# Antibody mutations against a DUF5666 domain-containing protein

The target is a DUF5666 domain-containing protein from Bacteria candidate phyla: MTAGVALLLGMFVTADAASVRVRCEKRADRSKISVDGNDLAAGSYTATATSGASSVTAAAKNAVGDEVEFDFDSNANDVAAGATSIPASFIQGNAVTGSIINASGQTVASSTVGCRVKN

The starting antibody Fv, numbered sequentially along each chain, is: VH: QVQLQESGPGLVKPSQTLSLTCTVSAYSITSKYDYNWIRQHPGKGLEWIGYIYYDGDAYYNPSLKSRVTISRDTSKNQFSLKLSSVTAADTAVYYCARDYNNPVFDSWGQGTTLTVSS VL: DIQMTQSPSSLSASVGDRVTITCRASQNIIMFVAWYQQKPGKVPKPLIYSASQLQSGVPSRFSGSGSGTDFTLTISSLQPEDVATYFCHQTHGSHDTFGAGTKLELK

Modelled complex:
Amino acid sequence: MTAGVALLLGMFVTADAASVRVRCEKRADRSKISVDGNDLAAGSYTATATSGASSVTAAAKNAVGDEVEFDFDSNANDVAAGATSIPASFIQGNAVTGSIINASGQTVASSTVGCRVKN
Amino acid sequence: QVQLQESGPGLVKPSQTLSLTCTVSAYSITSKYDYNWIRQHPGKGLEWIGYIYYDGDAYYNPSLKSRVTISRDTSKNQFSLKLSSVTAADTAVYYCARDYNNPVFDSWGQGTTLTVSS
Amino acid sequence: DIQMTQSPSSLSASVGDRVTITCRASQNIIMFVAWYQQKPGKVPKPLIYSASQLQSGVPSRFSGSGSGTDFTLTISSLQPEDVATYFCHQTHGSHDTFGAGTKLELK
């Protein structure tokens, strides 16, 4: 009998899907964005922040555990502390899209949020 | 997980200052969250009062800005509302609420009723 | 200042009905609308964020749609436990505002 079933029983280890939390704040003289990835496989990641026609990509860094955090700021002290520099006018229309991108250049999570306005 | 609980006097006389406190459990109020005060008038909708950012800066509804102060005590993990010169129009249920991924309040306190009565 | 005009102010429907509640913003708010359910004597509970995203733990019979100025909350098949007041909420403007609410009752 050659009705043998070629069984490839792959055992899949499933992880939770990657996610991102985005927060943003617009002031008259400052833009501030955080893009925090969670449930990530081990590896190197970067993030983009997009608002209107403006976009910026952070320098890549390795996840710590299953998380990575990216900060974007127009404040010089926060940039000196490790935030990616953006102009104070970066946030347009009080909306930001944040994306987490893996080493292969694939977007693994993305979210669009409204920004808090401080005057 | 996070829990918010309002506390306050329940009854306040006209022209006095209302003072409410929200106690936050399970998360530090200095972590990356914003803490809001919201009120609900009897038989009516919701009105946003203001928030305090995790860095300590506070922002207010323009209609209330001249009478309102939101502050925090990080050693007690609390934030507070003061509303001066109250009138009967300030009678409401007062809620504290948290957000992170604006625009949704994902955690609310149980609310505390404030009555302004002469 | 962004006004949210919610309609209807109240409605009655039968178990199994499709229910639609709308909010209109006084200016373009893109998709920055949340919807809340408030059952009698309870605190508001988030249902929908970003116009159409279902909050965790919310039954799939709830859905949101719309963009710009016109937004809709839909209950595909009304259940007895859905008796509540429903509020829309915008966070696009300089300060948050809510719709006046829709009181949903069973026939």

All structures and outcomes here are computed by a structural model, so they are plausible predictions that no measurement has confirmed.

## VH K32Y and Y100W

What happens when VH K32 in CDR-H1 becomes tyrosine and VH Y100 in CDR-H3 becomes tryptophan? The modelled interaction gets weaker. The lysine forms a salt bridge with target D36, and Y100 rests against target R21 and R23, but the mutant cannot be placed reliably. Lost charge or added bulk could be responsible, and the paired mutations leave that open. The starting design remains the parent sequence.

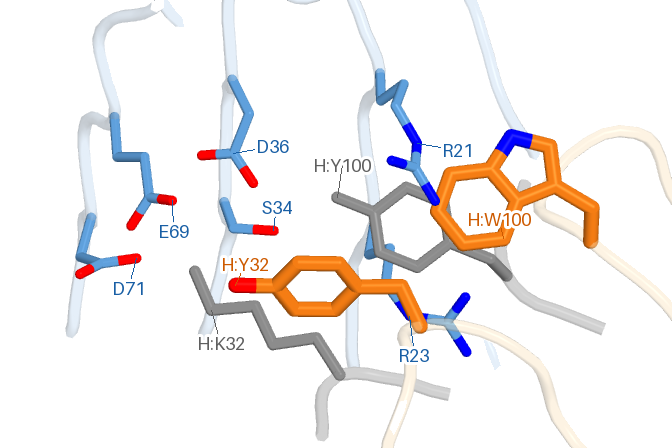
VH K32Y and Y100W near target R21, R23, D36, E69 and D71, with old side chains gray, new ones orange and target residues blue. Dashes in these pictures mark polar contacts in a single prediction; a bond that most other predictions lack is treated as absent in the text.

## VL D96Y

How does tyrosine do in place of VL D96 in CDR-L3? The modelled interaction is about as strong as before. A salt bridge to target R116 becomes a hydrogen bond to the same arginine, and VH Y59 gains a hydrogen bond to target K118. R116 apparently accepts a neutral polar partner here. The parent sequence keeps D96.

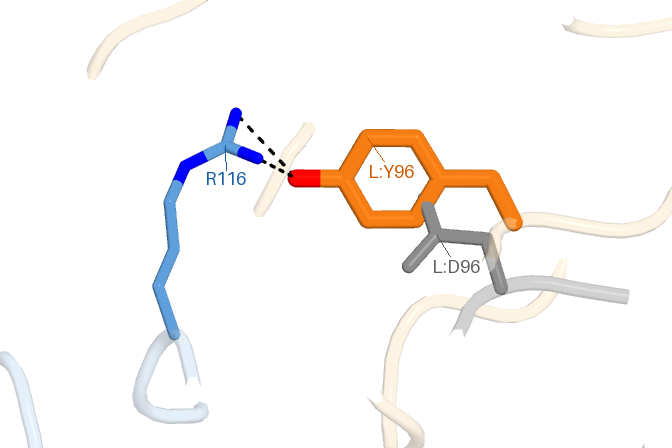
VL D96Y beside target R116.

## VL F32Y

What does adding a hydroxyl to VL F32 in CDR-L1 do? It weakens the modelled interaction. The phenylalanine lies against target A95, T112, V113 and G114, whereas the tyrosine mutant has no trustworthy placement. This largely nonpolar patch may offer the hydroxyl neither room nor a partner. The mutation is dropped.

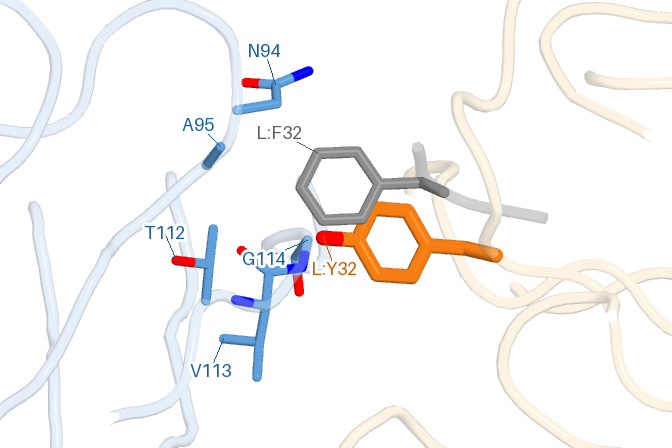
VL F32Y with target N94, A95, T112, V113 and G114.

## VH Y54Q

How much changes when VH Y54 in CDR-H2 becomes glutamine? Very little: the modelled interaction holds level. The tyrosine leans on target R23 and hydrogen-bonds to the target's K32, while glutamine finds no lasting contact. Those interactions seem dispensable, but with nothing gained, Y54 stays.

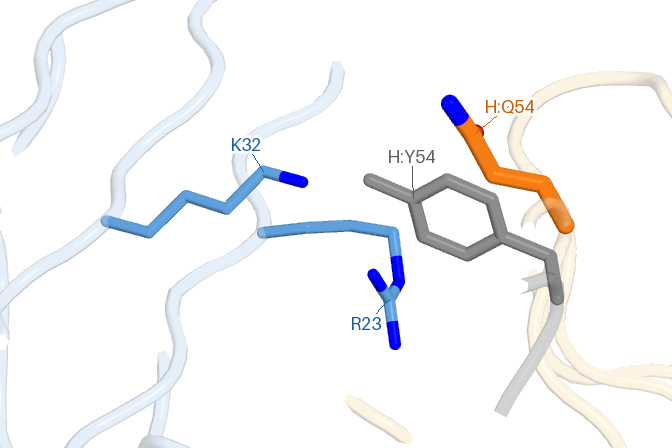
VH Y54Q near the target's R23 and K32.

## VL F32L and H92L

And if leucine replaces both VL F32 and, in CDR-L3, VL H92? The modelled interaction gets much stronger. L32 touches only target V113, a smaller footprint than the phenylalanine's. L92 preserves the histidine's backbone hydrogen bond and packing with target N94, and also reaches target A95.

Compact aliphatic side chains may fit this patch better than rings, although neither mutation can take the credit alone. This mutant becomes the parent sequence.

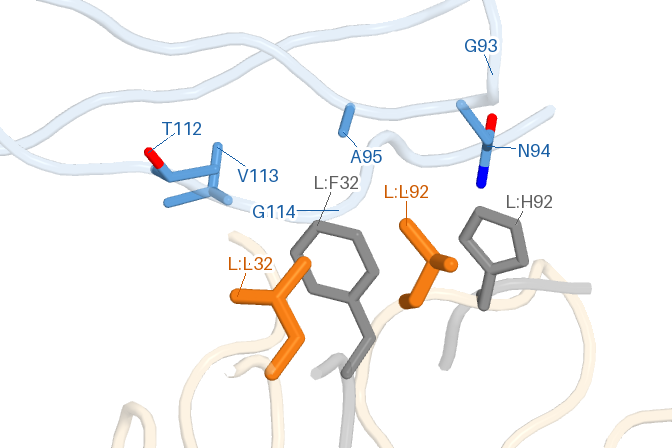
VL F32L and H92L against target N94, A95, T112, V113 and G114.

## VH D34E

What comes of lengthening VH D34 in CDR-H1 to glutamate? A much weaker modelled interaction results. In the parent sequence, the aspartate forms salt bridges with target R23 and R116, but glutamate retains only the one to R23. The charge is the same, so the longer side chain probably sits poorly between the arginines in this setting. D34 is retained.

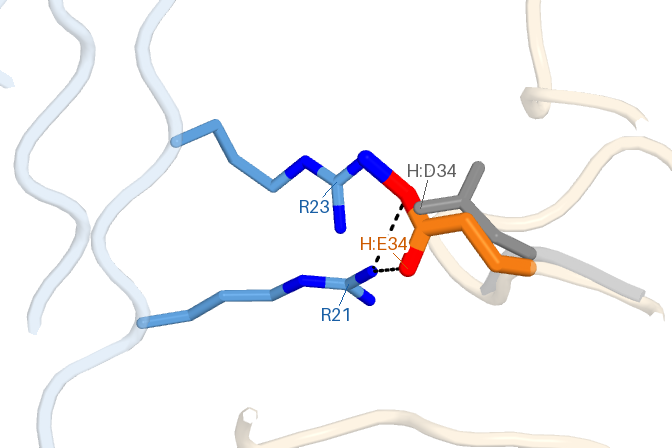
VH D34E near target R21 and R23, with the old binder laid onto the new pose.

## VH N101W

How does tryptophan fare at VH N101 in CDR-H3? The modelled interaction weakens. Asparagine sits against target R23 and hydrogen-bonds to the backbone of target C24, while tryptophan settles into no consistent contact. The large ring seemingly gives up a polar interaction without finding a surface to cover. The parent sequence is unchanged.

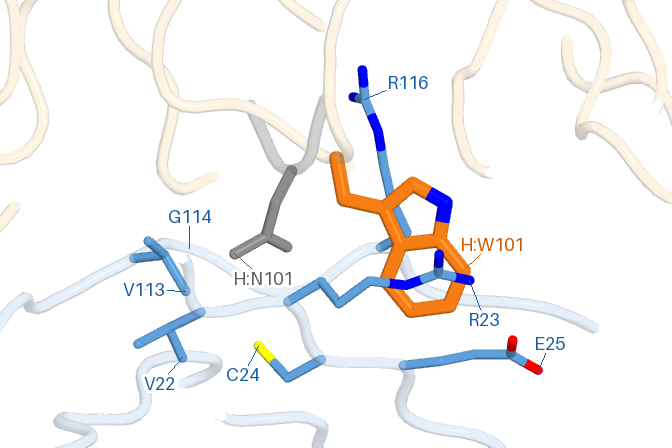
VH N101W near target R23, C24, E25 and R116.

## VH N102E

What about an acid at the next CDR-H3 position, VH N102? With glutamate there, the modelled interaction becomes far weaker. The asparagine only grazes target G114 and R116, and glutamate holds no contact of its own. Elsewhere, VH D34 loses its salt bridge to R116, and VL L92 loses its backbone hydrogen bond to target N94.

The new charge may disturb how both chains sit, so a nearby arginine is not reason enough to add an acid. N102 stays.

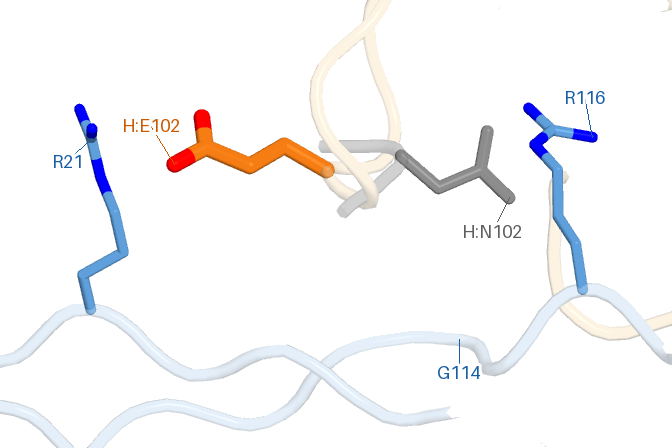
VH N102E with target R21, G114 and R116.

## VH D55W and N101I

What follows when VH D55 in CDR-H2 becomes tryptophan and VH N101 becomes isoleucine? The modelled interaction gets much weaker. D55's salt bridge to target K118 gives way to a glancing contact with target D78. I101 lacks the asparagine's hydrogen bond to target C24, though it lies against the target's R23, C24, E25, K32, I33 and S34.

The antibody adopts a different pose, so this broad contact is not simply an addition to the old interface. Either mutation could be responsible, and neither is kept.

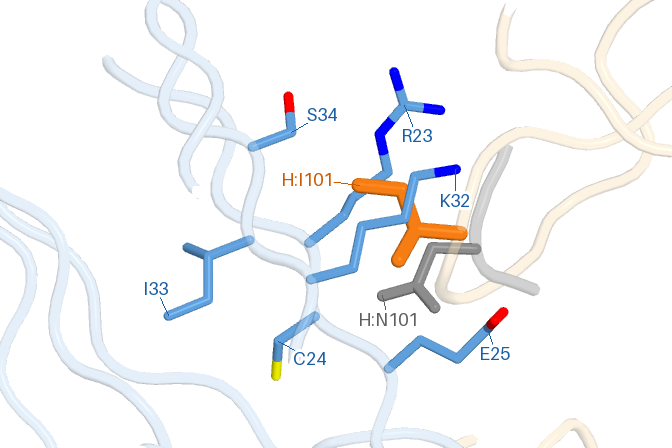
VH N101I among the target's R23, C24, E25, K32, I33 and S34, with the old binder laid onto the new pose.

## VH Y33V

What is the effect of shrinking VH Y33 in CDR-H1 to valine? The modelled interaction gets stronger. Tyrosine brushes target R21, and valine makes similarly faint contact with R21 and R23, which explains little. Next door, however, VH K32 gains a salt bridge to target D71. Removing the ring may let the loop present that lysine better. V33 joins the parent sequence.

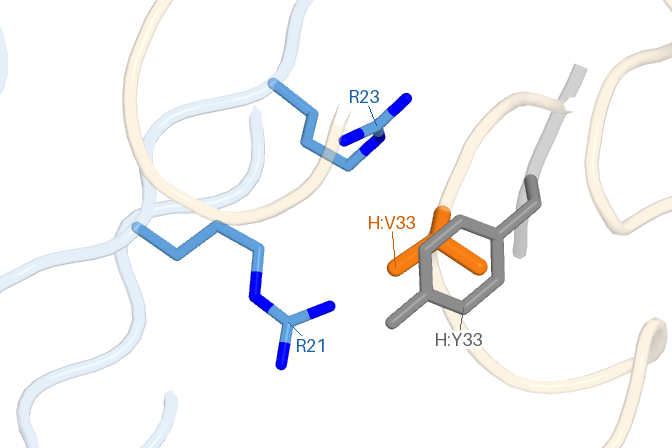
VH Y33V beside target R21 and R23.

## VH V33T and D34E

How do threonine at VH V33 and glutamate at VH D34 behave together? They leave the modelled interaction roughly unchanged. T33 skims target R23 but no longer R21, and E34 has only a faint contact with R23 where aspartate has a salt bridge. Meanwhile, VH Y100 gains a hydrogen bond to R21.

Glutamate's earlier penalty does not recur, which suggests that its effect depends on its surroundings. The parent sequence keeps V33 and D34.

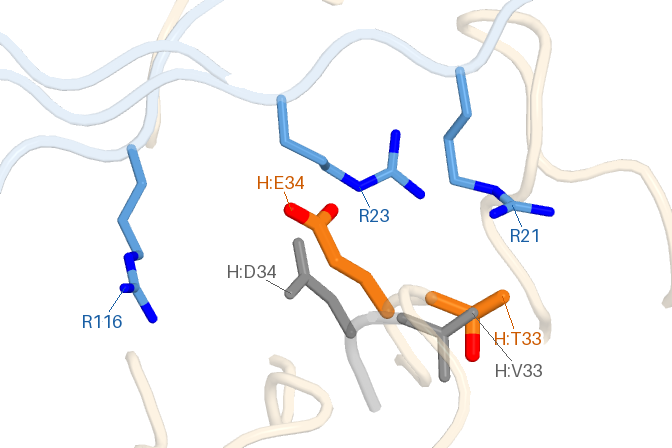
VH V33T and D34E with target R21, R23 and R116.

## VL L92W

What if VL L92 grows to tryptophan? The modelled interaction weakens sharply. Tryptophan keeps the backbone hydrogen bond and packing with target N94, and even adds a hydrogen bond to the backbone of target G93, but it loses leucine's contact with target A95. Histidine lacks that contact too, so a close nonpolar fit at A95 may matter more than an extra hydrogen bond. L92 is retained.

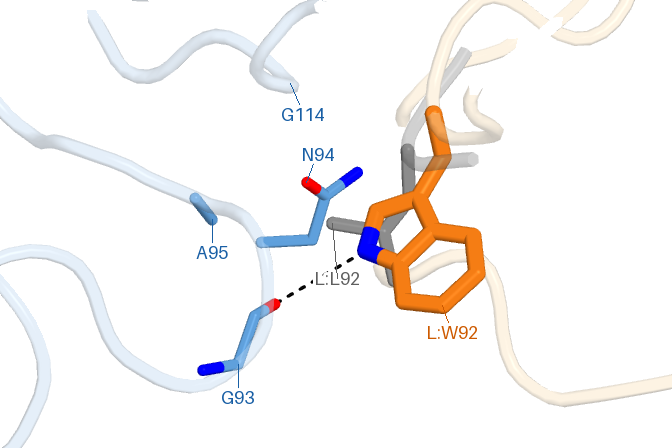
VL L92W with target G93, N94, A95 and G114.

## VL I30L

Does it matter whether VL I30 in CDR-L1 is isoleucine or leucine? The modelled interaction hardly moves. Each side chain only just reaches target A95, and a new contact between VH K32 and target D36 brings no clear benefit. This peripheral position appears indifferent to the branching, and I30 stays.

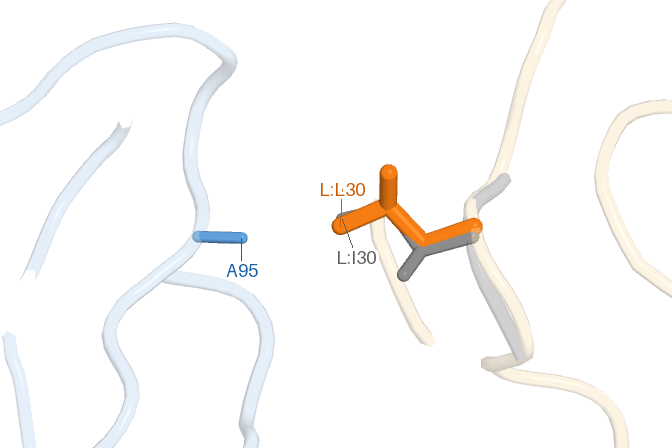
VL I30L near target A95.

## VH Y59D

What happens when VH Y59 in CDR-H2 becomes aspartate? The modelled interaction strengthens. Tyrosine lies along target K118, whereas aspartate merely brushes target V117 and forms no salt bridge. The gains appear elsewhere: VH D55 pairs with K118, VH K32 meets target S34, and VH Y100 hydrogen-bonds to target R21. Losing the ring may allow the heavy chain to settle differently. D59 is carried forward.

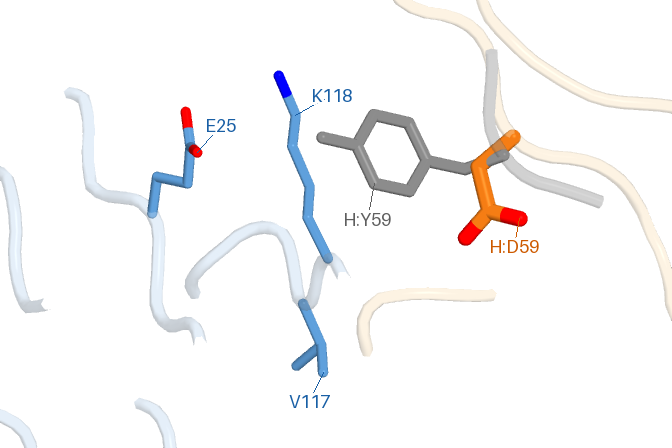
VH Y59D with target E25, V117 and K118.

## VH D59L

And if VH D59 becomes leucine, of similar size but uncharged? There is no appreciable change in the modelled interaction. Leucine loses even the light touch on target V117, and the surrounding contacts reshuffle. VH D34 switches its salt bridge from target R116 to R23, VH D57 leaves target K118 and pairs with R116, and VH D55 loses its bridge to K118. VL S94 gains a hydrogen bond to the backbone of target C115.

Since leucine does about as well, the benefit at position 59 probably comes from removing tyrosine rather than adding charge. The parent sequence keeps D59.

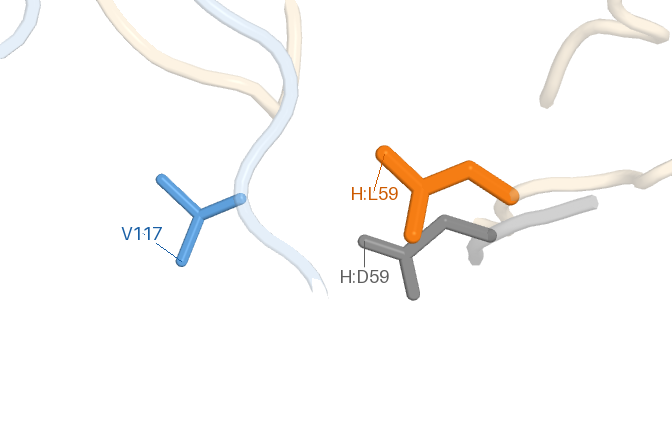
VH D59L near target V117.

## VH Y100N and N101P

How does CDR-H3 respond to asparagine at VH Y100 and proline at VH N101? The modelled interaction stays about level. Y100 packs and hydrogen-bonds with target R21 and makes a backbone hydrogen bond to target R23, while N100 only grazes R21. P101 now presses against R21, where N101 has just faint contacts with target S19, V20, R21 and S111.

VH K32 and D99 lose backbone hydrogen bonds to R23, and K32 also leaves target S34. In exchange, R23 gains a salt bridge from VH D34 and packing from VH Y54. The trades appear to balance, and neither mutation is adopted.

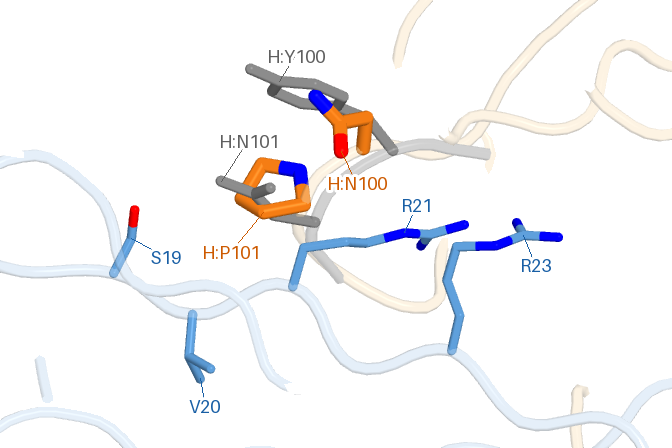
VH Y100N and N101P with target S19, V20, R21 and R23.

## VH D34E alongside V33 and D59

What does VH D34E do now that the parent sequence carries VH V33 and D59? This time the modelled interaction gets stronger. Aspartate packs and pairs with target R116, while glutamate lies against target R23 and forms salt bridges with both arginines.

VH V33 also settles against target R21, and VH D57 gains a salt bridge to R23. D57 replaces VH D55 as the acid uncomfortably close to target E25, and VH K32 gives up its contacts with the target's R23 and S34.

The same mutation earlier cost the R116 bridge. The changes at positions 33 and 59 have probably altered the geometry so that the longer side chain can span the arginines. E34 is kept.

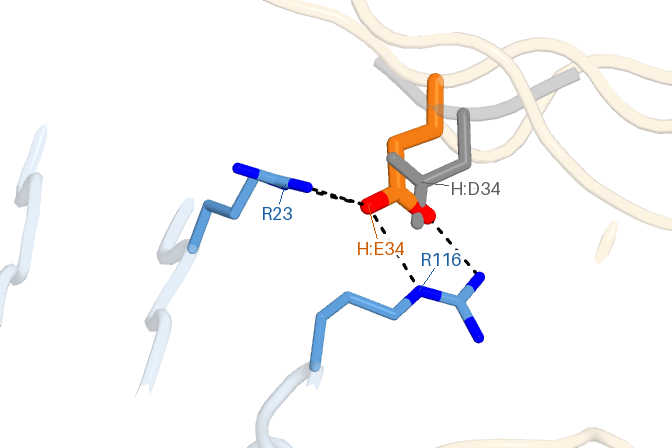
VH D34E with target R23 and R116.

## What this target wants from a binder

The best design overall carries VH Y33V, D34E and Y59D with VL F32L and H92L. Its modelled interaction is much stronger than that of the starting design, and its interface is predicted with confidence.

Its sequence is: VH: QVQLQESGPGLVKPSQTLSLTCTVSAYSITSKVEYNWIRQHPGKGLEWIGYIYYDGDADYNPSLKSRVTISRDTSKNQFSLKLSSVTAADTAVYYCARDYNNPVFDSWGQGTTLTVSS VL: DIQMTQSPSSLSASVGDRVTITCRASQNIIMLVAWYQQKPGKVPKPLIYSASQLQSGVPSRFSGSGSGTDFTLTISSLQPEDVATYFCHQTLGSHDTFGAGTKLELK

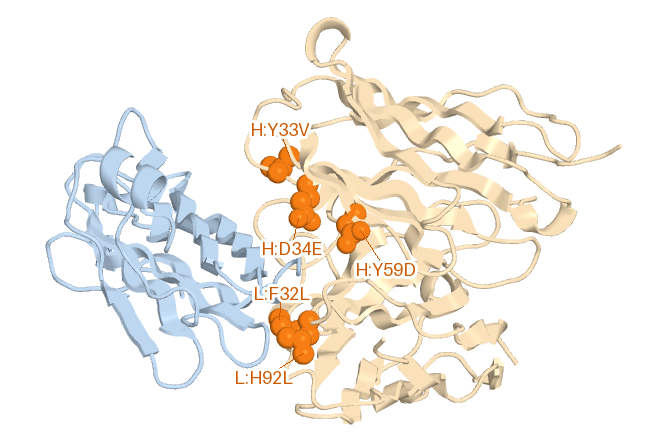
The final complex, with the target pale blue, the binder pale orange and side chains that differ from the start as orange spheres.

The predictions favor well-placed acids against the target's basic residues. VH E34 bridges target R23 and R116, VH D57 pairs with R23 and target K118, and VL D96 meets R116, although tyrosine serves about as well there. At VH 34, the better choice between aspartate and glutamate seems to be whichever reaches both arginines. The opposite charge suits VH 32, where lysine engages target D36, E69 and D71.

Around these charges, VH Y51, Y53 and Y100 lie against target R116, R23 and R21 respectively, and VH N101 hydrogen-bonds to target R21 and N38. Side chains smaller than tyrosine are favored at VH 33 and 59. On the light chain, the predictions favor leucines at VL 32 and 92, covering target T112, V113, N94 and A95, while VL T91, L92 and S94 make hydrogen bonds involving the backbone with target G114, N94, R116 and V117.

The predictions argue against tyrosine at VL 32, tryptophan at VL 92 or VH 101, and glutamate at VH 102, as well as the VH pairs K32Y with Y100W and D55W with N101I. On this surface, they reward a close fit and correct charge placement more than added bulk.